**Aromatic and charged contacts of a nanobody on a helical face of a DNA alkylation repair protein**

The site studied here sets a mixed chemical problem. Several helices of the target bring leucine and phenylalanine side chains to the surface, and around these greasy patches stand amides, a lysine, an arginine and a cluster of acids. A binder has to cover the nonpolar groups without stranding the charged ones. The target is a DNA alkylation repair protein from Bacteroidota, possibly a single domain of it, and the binder is a nanobody, which meets it through three loops, CDR1, CDR2 and CDR3. Every structure and every outcome described below is computed, and none has been measured. Residues are numbered sequentially along each chain as shown.

Target sequence: MNTAELLYQSIQSLASPTELAWIVDKIKTDSKGLSLAFVMTPRQVSKTRVGNIPSWNWQNSTLDQLVRVYLLIQLAEKEDGKSRIETLFDTAEMNELVALYRALPVLPTPEIWLHRATDAVRSNMGPVFDAIAFGNPYPFQYFSELAWNQLVLKCIFNDKPIHLIEGLDERANQALANTLADFAHERWAAGRRVPSQVWRLIRNFQTDTKEQDLKRLAESADPNDQKAAELVLQNSPLEAWKVLEKEETAY

Starting nanobody sequence: QVQLVESGGGLVQAGGSLRLSCAASESLDDFFLMGWFRQAPGPEREFVATIFPFNDDTYYRNSVKGRFTISRDNAKNTVYLQMNNMKPEDTAVYYCAAQLFGFRLRPEEVDYWGQGTQVTVSS

Here is the predicted structure of the unmutated complex.
Amino acid sequence: MNTAELLYQSIQSLASPTELAWIVDKIKTDSKGLSLAFVMTPRQVSKTRVGNIPSWNWQNSTLDQLVRVYLLIQLAEKEDGKSRIETLFDTAEMNELVALYRALPVLPTPEIWLHRATDAVRSNMGPVFDAIAFGNPYPFQYFSELAWNQLVLKCIFNDKPIHLIEGLDERANQALANTLADFAHERWAAGRRVPSQVWRLIRNFQTDTKEQDLKRLAESADPNDQKAAELVLQNSPLEAWKVLEKEETAY
Amino acid sequence: QVQLVESGGGLVQAGGSLRLSCAASESLDDFFLMGWFRQAPGPEREFVATIFPFNDDTYYRNSVKGRFTISRDNAKNTVYLQMNNMKPEDTAVYYCAAQLFGFRLRPEEVDYWGQGTQVTVSS
Repeated sequence: MNTAELLYQSIQSLASPTELAWIVDKIKTDSKGLSLAFVMTPRQVSKTRVGNIPSWNWQNSTLDQLVRVYLLIQLAEKEDGKSRIETLFDTAEMNELVALYRALPVLPTPEIWLHRATDAVRSNMGPVFDAIAFGNPYPFQYFSELAWNQLVLKCIFNDKPIHLIEGLDERANQALANTLADFAHERWAAGRRVPSQVWRLIRNFQTDTKEQDLKRLAESADPNDQKAAELVLQNSPLEAWKVLEKEETAY
Repeated sequence: QVQLVESGGGLVQAGGSLRLSCAASESLDDFFLMGWFRQAPGPEREFVATIFPFNDDTYYRNSVKGRFTISRDNAKNTVYLQMNNMKPEDTAVYYCAAQLFGFRLRPEEVDYWGQGTQVTVSS
């Protein structure tokens, strides 16, 4: 079952009969009608919380957001869909941007939107940044290593829950590990803690100071530091790192 | 093509103040790190200060800490270095630098350099 079919099944199960009738009517319209429906969705569809959707790792989703993504898939199939979606990006308010960025991995030809996805990483609107960063396979699949490393480091700077980043461990790399070692040392020099998941990203790479850093963590009074050192030194499987995920703030 | 243009260099008496500006041809949000290096006669450019445009975190070489302040103005795409209580040892060519990724500005990792501006501190 493709993503559009899974979304539609979730919408059917959660939408009222009135809401569903509106949605069914709008997916039959042309690209202008679909664009207007996208904008009008919060006035027609409730913010009912959506549970877990198969093959989709969204956090904090609501029914109106799901419907917006579904409408974008329908719009993207139209002959002028690309042009219409560009206009939606250009005129979007914050919640519209959230839906647009969440939709990127499920649109046809996702690669054409890379420029827009990197704009989201630069955004000062927390929900827009979160829409590209978490539960979204787009950065994992399409970002350059540079853009990937920028995304991850910004999450760490802002105390965001990096374990929610799709592809986090698969895209760990030497340049990121070197930079995170620098980050750790500046945090320690300032008397501040280092988030434990930083060591998860360093674990498989050599840095100039790794042995010294692990010794410092093992000798720390912080049990999360001690656990991180243990996990690295024992070459523990990725599943073992889940015990440290509760340290991170929910987004 | 990204361009960084420094201004504000010149001659200042010891104990005086000077403010350098670095105007970028693009939004400061396009860079992960920006800051300043300086080069006295000799082969190496010496780190002076870093700012992270996305959160305004700043870091300083120990010898300038408390005397120099790095700041930014996004509306003007400009980074500033305010240099107070200047010493003859601060005499150098000052270079603006921008780096697309990393936590520390390092000369070999800098992506874009300005052309430099001379600062001379007289006794």

In the starting model, CDR1 supplies D30, which forms a salt bridge with target R122, and F32, which lies against target Q150, L153 and K154. CDR2 supplies F52, on target F157, and F54, on target K154 and F157. CDR3 contributes most. L100 meets target L146 and its backbone hydrogen-bonds to Q150; F101 sits among L146, N149, Q150, L153, L176 and T179; F103 covers F157, D182, F183 and E186; R104 pairs with the acids D182 and E186; and R106 pairs with D182. This is the first working design, and each mutant is compared with the working design of its moment.

The first mutant carries two CDR3 replacements, F101Y and R104Y. The old F101 fills the pocket between L146 and T179, and the old R104 makes salt bridges with D182 and E186. Under F101Y and R104Y together, the interface is predicted to become neither stronger nor weaker, and the working design stays as it is. Y101 keeps L146, N149, L153 and T179 and adds side-chain hydrogen bonds to T179 and to the backbone of A175. Y104 still touches D182 and hydrogen-bonds to E186, while L100 loses L146. New hydrogen bonds may offset the lost charge pairing, though the pair cannot be separated.

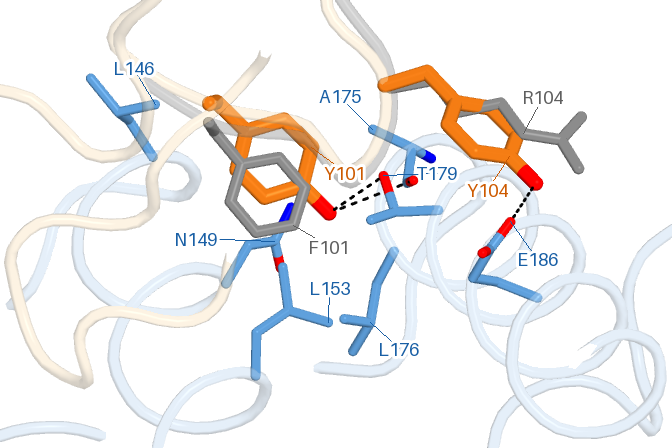
Close-up of F101Y and R104Y, with the old side chains gray, the new ones orange and target residues including L146, L153, T179 and E186 blue. These views use one predicted model apiece and draw its polar contacts as dashes; some don't hold up in repeat predictions, and the text doesn't count them.

The second mutant turns to CDR2 with F52N. The aromatic ring of F52 rests on target F157. Seemingly, the F52N variant's predicted affinity for the target is far lower than that of the working design, which is retained. The model does not place N52 reliably, so its contacts cannot be read. A small polar amide is probably a poor substitute for a ring beside a phenylalanine.

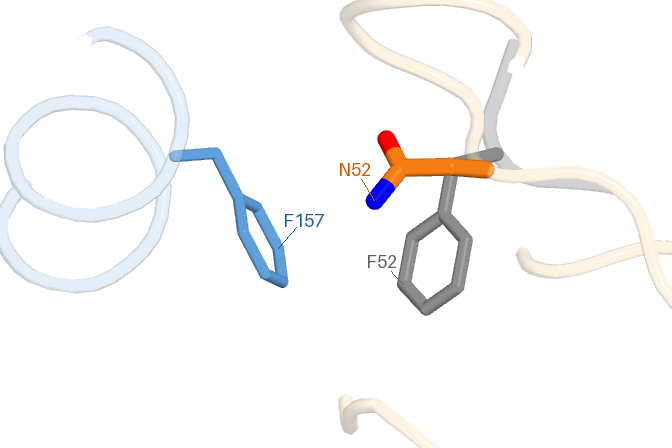
Close-up of F52N beside target F157.

Next come F32H in CDR1 and R106Y in CDR3, made together. F32 lies on Q150, L153 and K154, and R106 holds its salt bridge with D182. Scoring F32H with R106Y suggests much poorer predicted binding to the target, and neither replacement is kept. Neither new side chain has a trustworthy position in the model. Removing the positive charge opposite D182 may contribute, but the result belongs to the pair and cannot be assigned to either member.

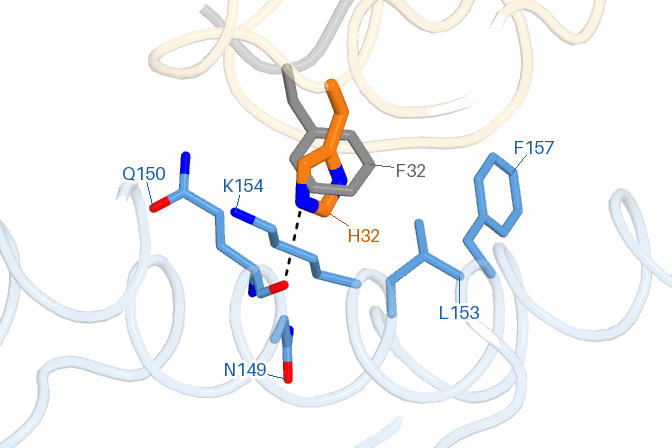
Close-up of F32H near target Q150, L153 and K154.

The mutant F101S tests position 101 alone, where the phenylalanine touches six target residues from L146 to T179. The comment attached to F101S is that it seems to hurt binding, by prediction, and the working design is unchanged. S101 retains only a marginal contact with L146. The likely reason is size: serine is too small to fill the space that the ring occupies.

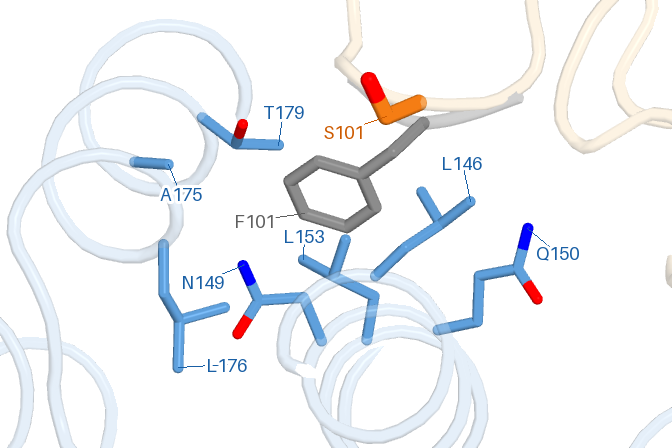
Close-up of F101S among target L146, N149, L153, L176 and T179.

In F54Q, the replacement falls at the CDR2 residue that covers target K154 and F157. Predicted affinity for the target after F54Q is reduced, and F54 remains. Q54 still reaches both K154 and F157, so the list of contacts does not account for the loss. Glutamine's polarity beside the ring of F157 is one possible cause.

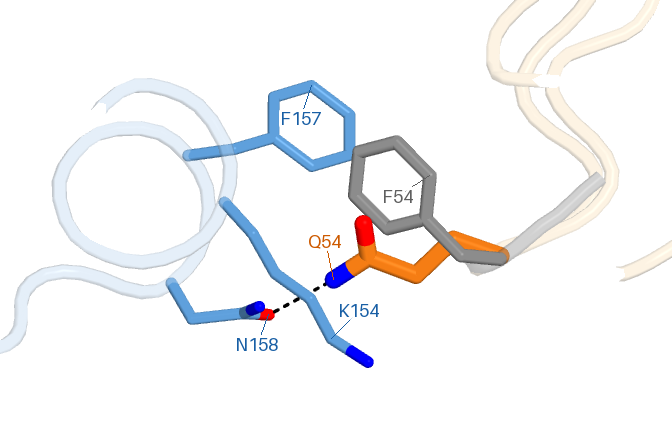
Close-up of F54Q near target K154, F157 and N158.

Position 52 returns with F52W, which exchanges one aromatic side chain on F157 for a larger one. Once F52W is made, the binder is expected to grip the target more loosely than the working design does, and F52 stays. W52 still lies on F157, so the contact survives while the prediction worsens. Tryptophan's extra bulk may fit less well here, although the contacts alone do not show it.

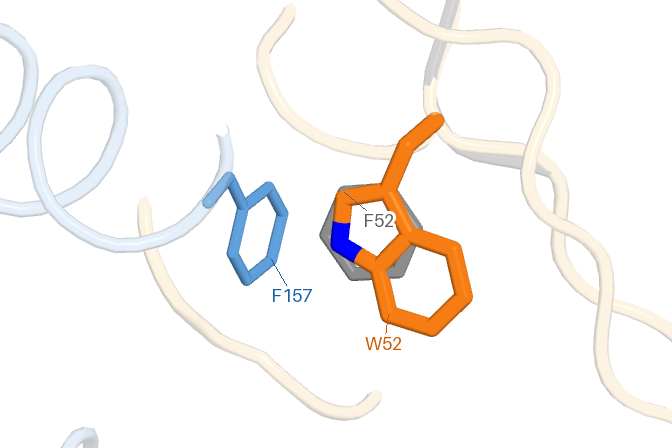
Close-up of F52W beside target F157.

The replacement F32I revisits CDR1 by itself, at the residue that touches Q150, L153 and K154. Under F32I, the interface with the target is predicted to become stronger, and I32 is carried forward into a new working design. I32 touches Q150 and K154 but not L153, and F101 no longer reaches L146. The contacts are therefore fewer, and they do not explain the gain.

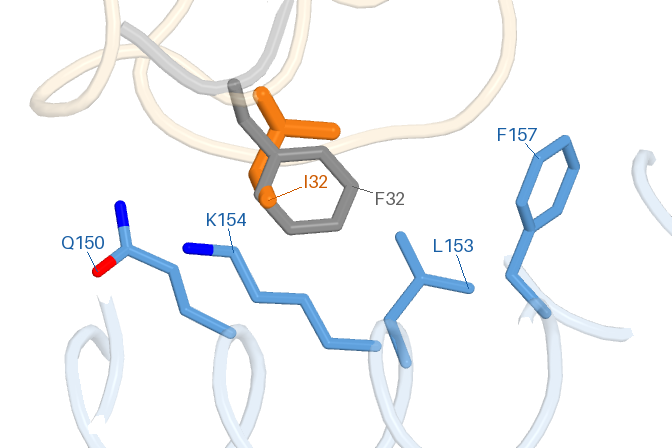
Close-up of F32I near target Q150, L153 and K154.

On this new background, D29Y in CDR1 is combined with F101M in CDR3. D29 touches target R122, and F101 now touches N149, Q150, L153, L176 and T179. Seemingly, the double mutant's predicted affinity for the target is about the same as that of the working design, which is not altered. Y29 touches R122 and N124, and its backbone hydrogen-bonds to K154. M101 meets L146, N149 and L153. Elsewhere, D30 gains a backbone hydrogen bond to Q150 and F54 reaches N158, while Y59 leaves E186. Gains and losses may balance, but the two replacements cannot be judged separately.

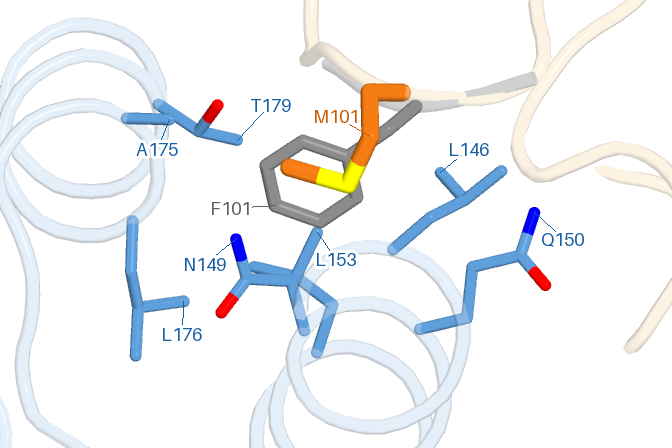
Close-up of F101M among target L146, N149, L153, L176 and T179.

The next mutant joins D30L in CDR1 to D57A in CDR2. D30 forms the salt bridge with target R122, whereas D57 has no steady contact with the target. Scoring D30L with D57A suggests better predicted binding to the target, and both replacements enter the working design alongside I32. The side chain of L30 gives up the salt bridge, while its backbone hydrogen-bonds to Q150. A57 now touches F157. Exchanging an acid for a small nonpolar group near F157 plausibly helps, but the share of each replacement is unknown.

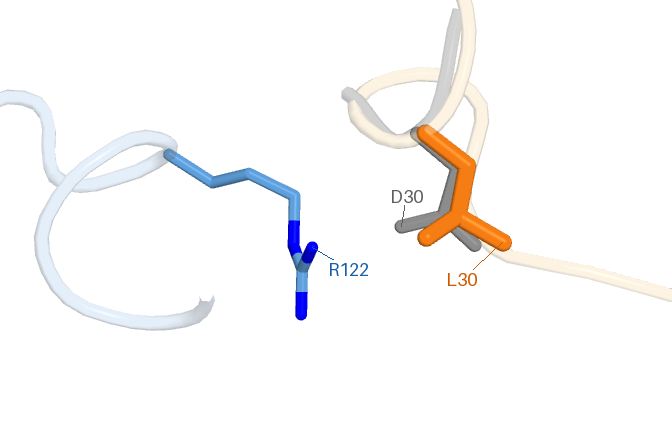
Close-up of D30L near target R122.

Two neighbouring CDR3 residues change in the following mutant, L100N and F101W. L100 sits on L146 and offers its backbone to Q150, and F101 covers N149, Q150, L153, L176 and T179. The comment attached to L100N with F101W is that the pair seems to hurt binding badly, by prediction, and it is set aside. W101 keeps all the contacts of F101, regains L146 and adds a hydrogen bond to T179. N100 keeps the backbone bond to Q150 but loses L146. I32 also leaves K154, while Y59 gains F157. Placing a polar amide where leucine met leucine may be costly, but the added bulk of tryptophan is not excluded.

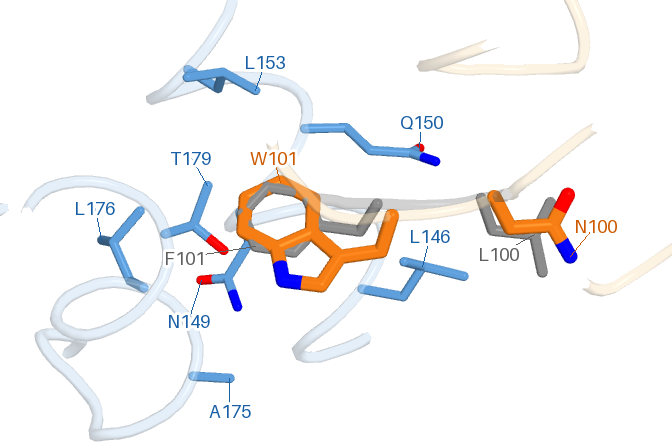
Close-up of F101W and L100N among target L146, Q150, L153 and T179.

F101L places a shorter, non-aromatic side chain in the same CDR3 position, again in place of a phenylalanine that touches N149, Q150, L153, L176 and T179. Predicted affinity for the target after F101L is reduced, and F101 is retained. L101 meets L146, N149 and L153 but no longer reaches Q150, L176 or T179. The smaller side chain probably fills less of the site.

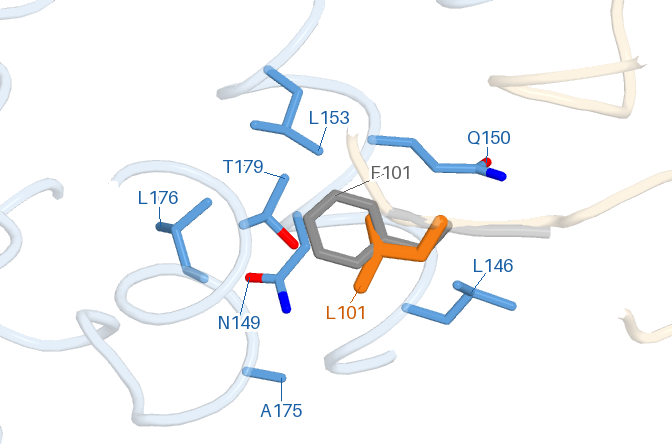
Close-up of F101L among target L146, N149, L153, L176 and T179.

With F54V, the CDR2 phenylalanine on K154 and F157 gives way to a compact, branched residue. Once F54V is made, the binder is predicted to grip the target more loosely than the working design does, so F54 stays. V54 still touches K154 and F157, and D29 even gains a backbone hydrogen bond to K154. The listed contacts do not explain the loss; valine's smaller surface is a possible reason.

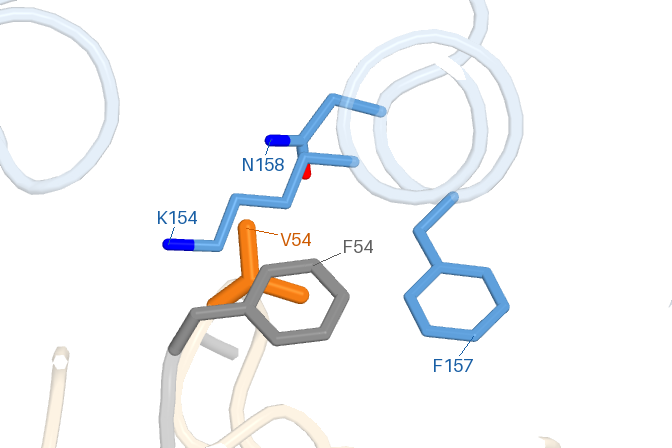
Close-up of F54V near target K154, F157 and N158.

F52L keeps position 52 nonpolar but removes the ring that rests on F157. Under F52L, the interface with the target is predicted to become much weaker, and the working design is kept. L52 still touches F157, so contact alone is not sufficient. The lost aromatic character is a reasonable suspect.

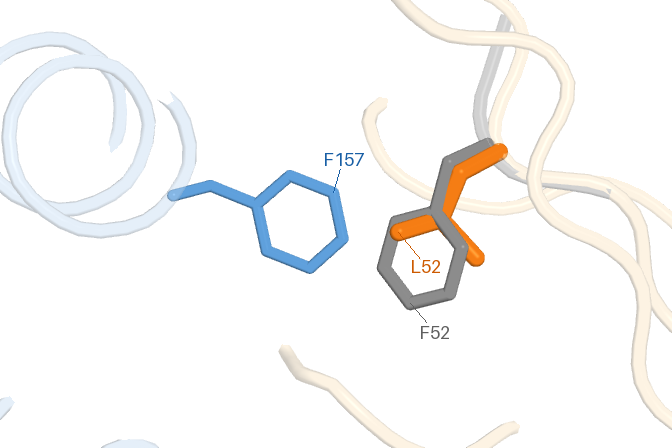
Close-up of F52L beside target F157.

In L100F, a larger, aromatic side chain replaces the leucine that sits on L146, at a position whose backbone bonds to Q150. Seemingly, the L100F variant's predicted affinity for the target is about the same as that of the working design, and L100 is retained. F100 keeps both the contact with L146 and the backbone hydrogen bond. One nonpolar group appears to serve about as well as the other.

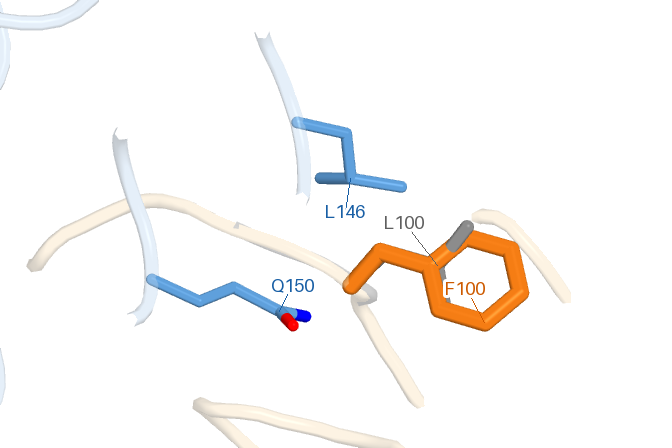
Close-up of L100F near target L146 and Q150.

G102V and F103M change adjacent CDR3 residues together. G102 lies only at the margin of L153 and T179, whereas F103 covers F157, D182, F183 and E186. Scoring G102V with F103M suggests much poorer predicted binding to the target, and neither is adopted. V102 stays marginal, near T179 alone. M103 touches F157, T179 and F183 but not the two acids. F54 gains Q150, L153 and a backbone hydrogen bond to N158, yet I32 loses both its contacts and R106 loses its salt bridge with D182. That lost charge pair may weigh heavily, but the damage cannot be divided between the two replacements.

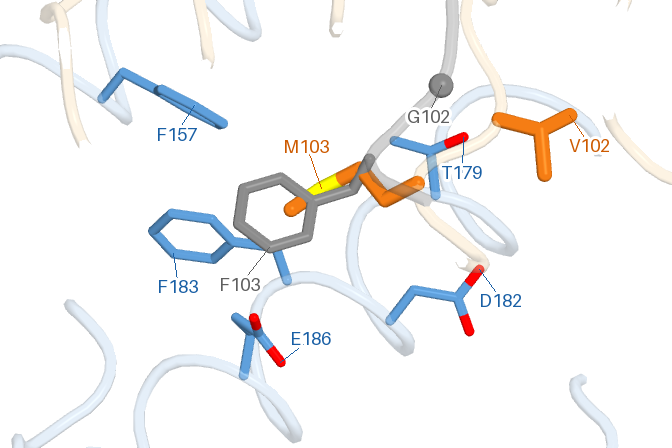
Close-up of F103M and G102V near target F157, T179, D182, F183 and E186.

The mutant F54W enlarges the aromatic residue on K154 and F157. The comment attached to F54W is that it seems to hurt binding, by prediction, and F54 is kept. W54 touches the same two residues, so the contacts give no explanation; the greater size may simply fit less well.

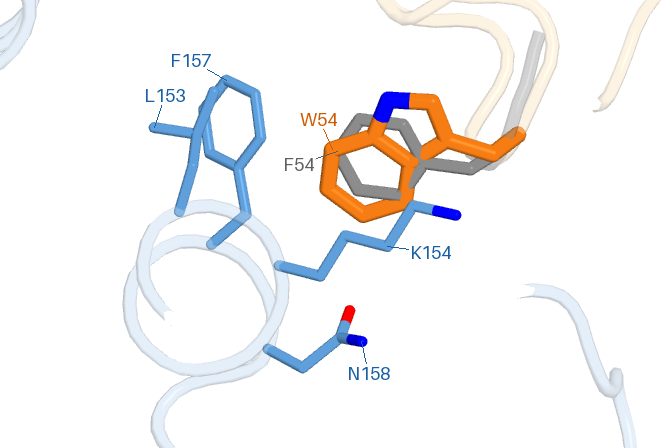
Close-up of F54W near target L153, K154, F157 and N158.

The best design overall is therefore the starting nanobody with F32I, D30L and D57A, and its predicted binding is far better than that of the start.

Final nanobody sequence: QVQLVESGGGLVQAGGSLRLSCAASESLDLFILMGWFRQAPGPEREFVATIFPFNDATYYRNSVKGRFTISRDNAKNTVYLQMNNMKPEDTAVYYCAAQLFGFRLRPEEVDYWGQGTQVTVSS

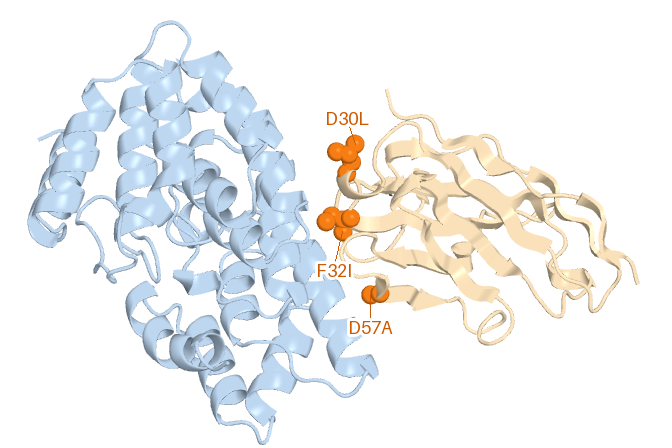
The whole final complex, with the target pale blue, the binder pale orange and the side chains that differ from the start shown as orange spheres.

What the predictions favor on this target is a nonpolar, largely aromatic core framed by a few charges. In CDR2, positions 52 and 54 both favor phenylalanine over target F157: asparagine, leucine and tryptophan are all worse at 52, and glutamine, valine and tryptophan are all worse at 54, even where contact persists. At 101, a large side chain is favored among N149, L153 and T179. Serine and leucine alone are worse, while tyrosine and methionine hold level only in company with other replacements. Position 100 accepts leucine or phenylalanine against L146; asparagine there is suspect, though tested only beside F101W.

In CDR1, isoleucine is favored over phenylalanine at 32. Leucine at 30 and alanine at 57 are favored as a pair, which suggests that the salt bridge to R122 can be given up. On the acidic side, R106 facing D182 and F103 near F183 are best kept, since the mutants that change them fall far behind, but each was changed only alongside another residue. R104 looks less strict, because tyrosine is tolerated there together with F101Y. The predictions thus advise against small or polar substitutes in the aromatic core, against tryptophan at 52 or 54, and against reading a preserved contact as proof of preserved binding.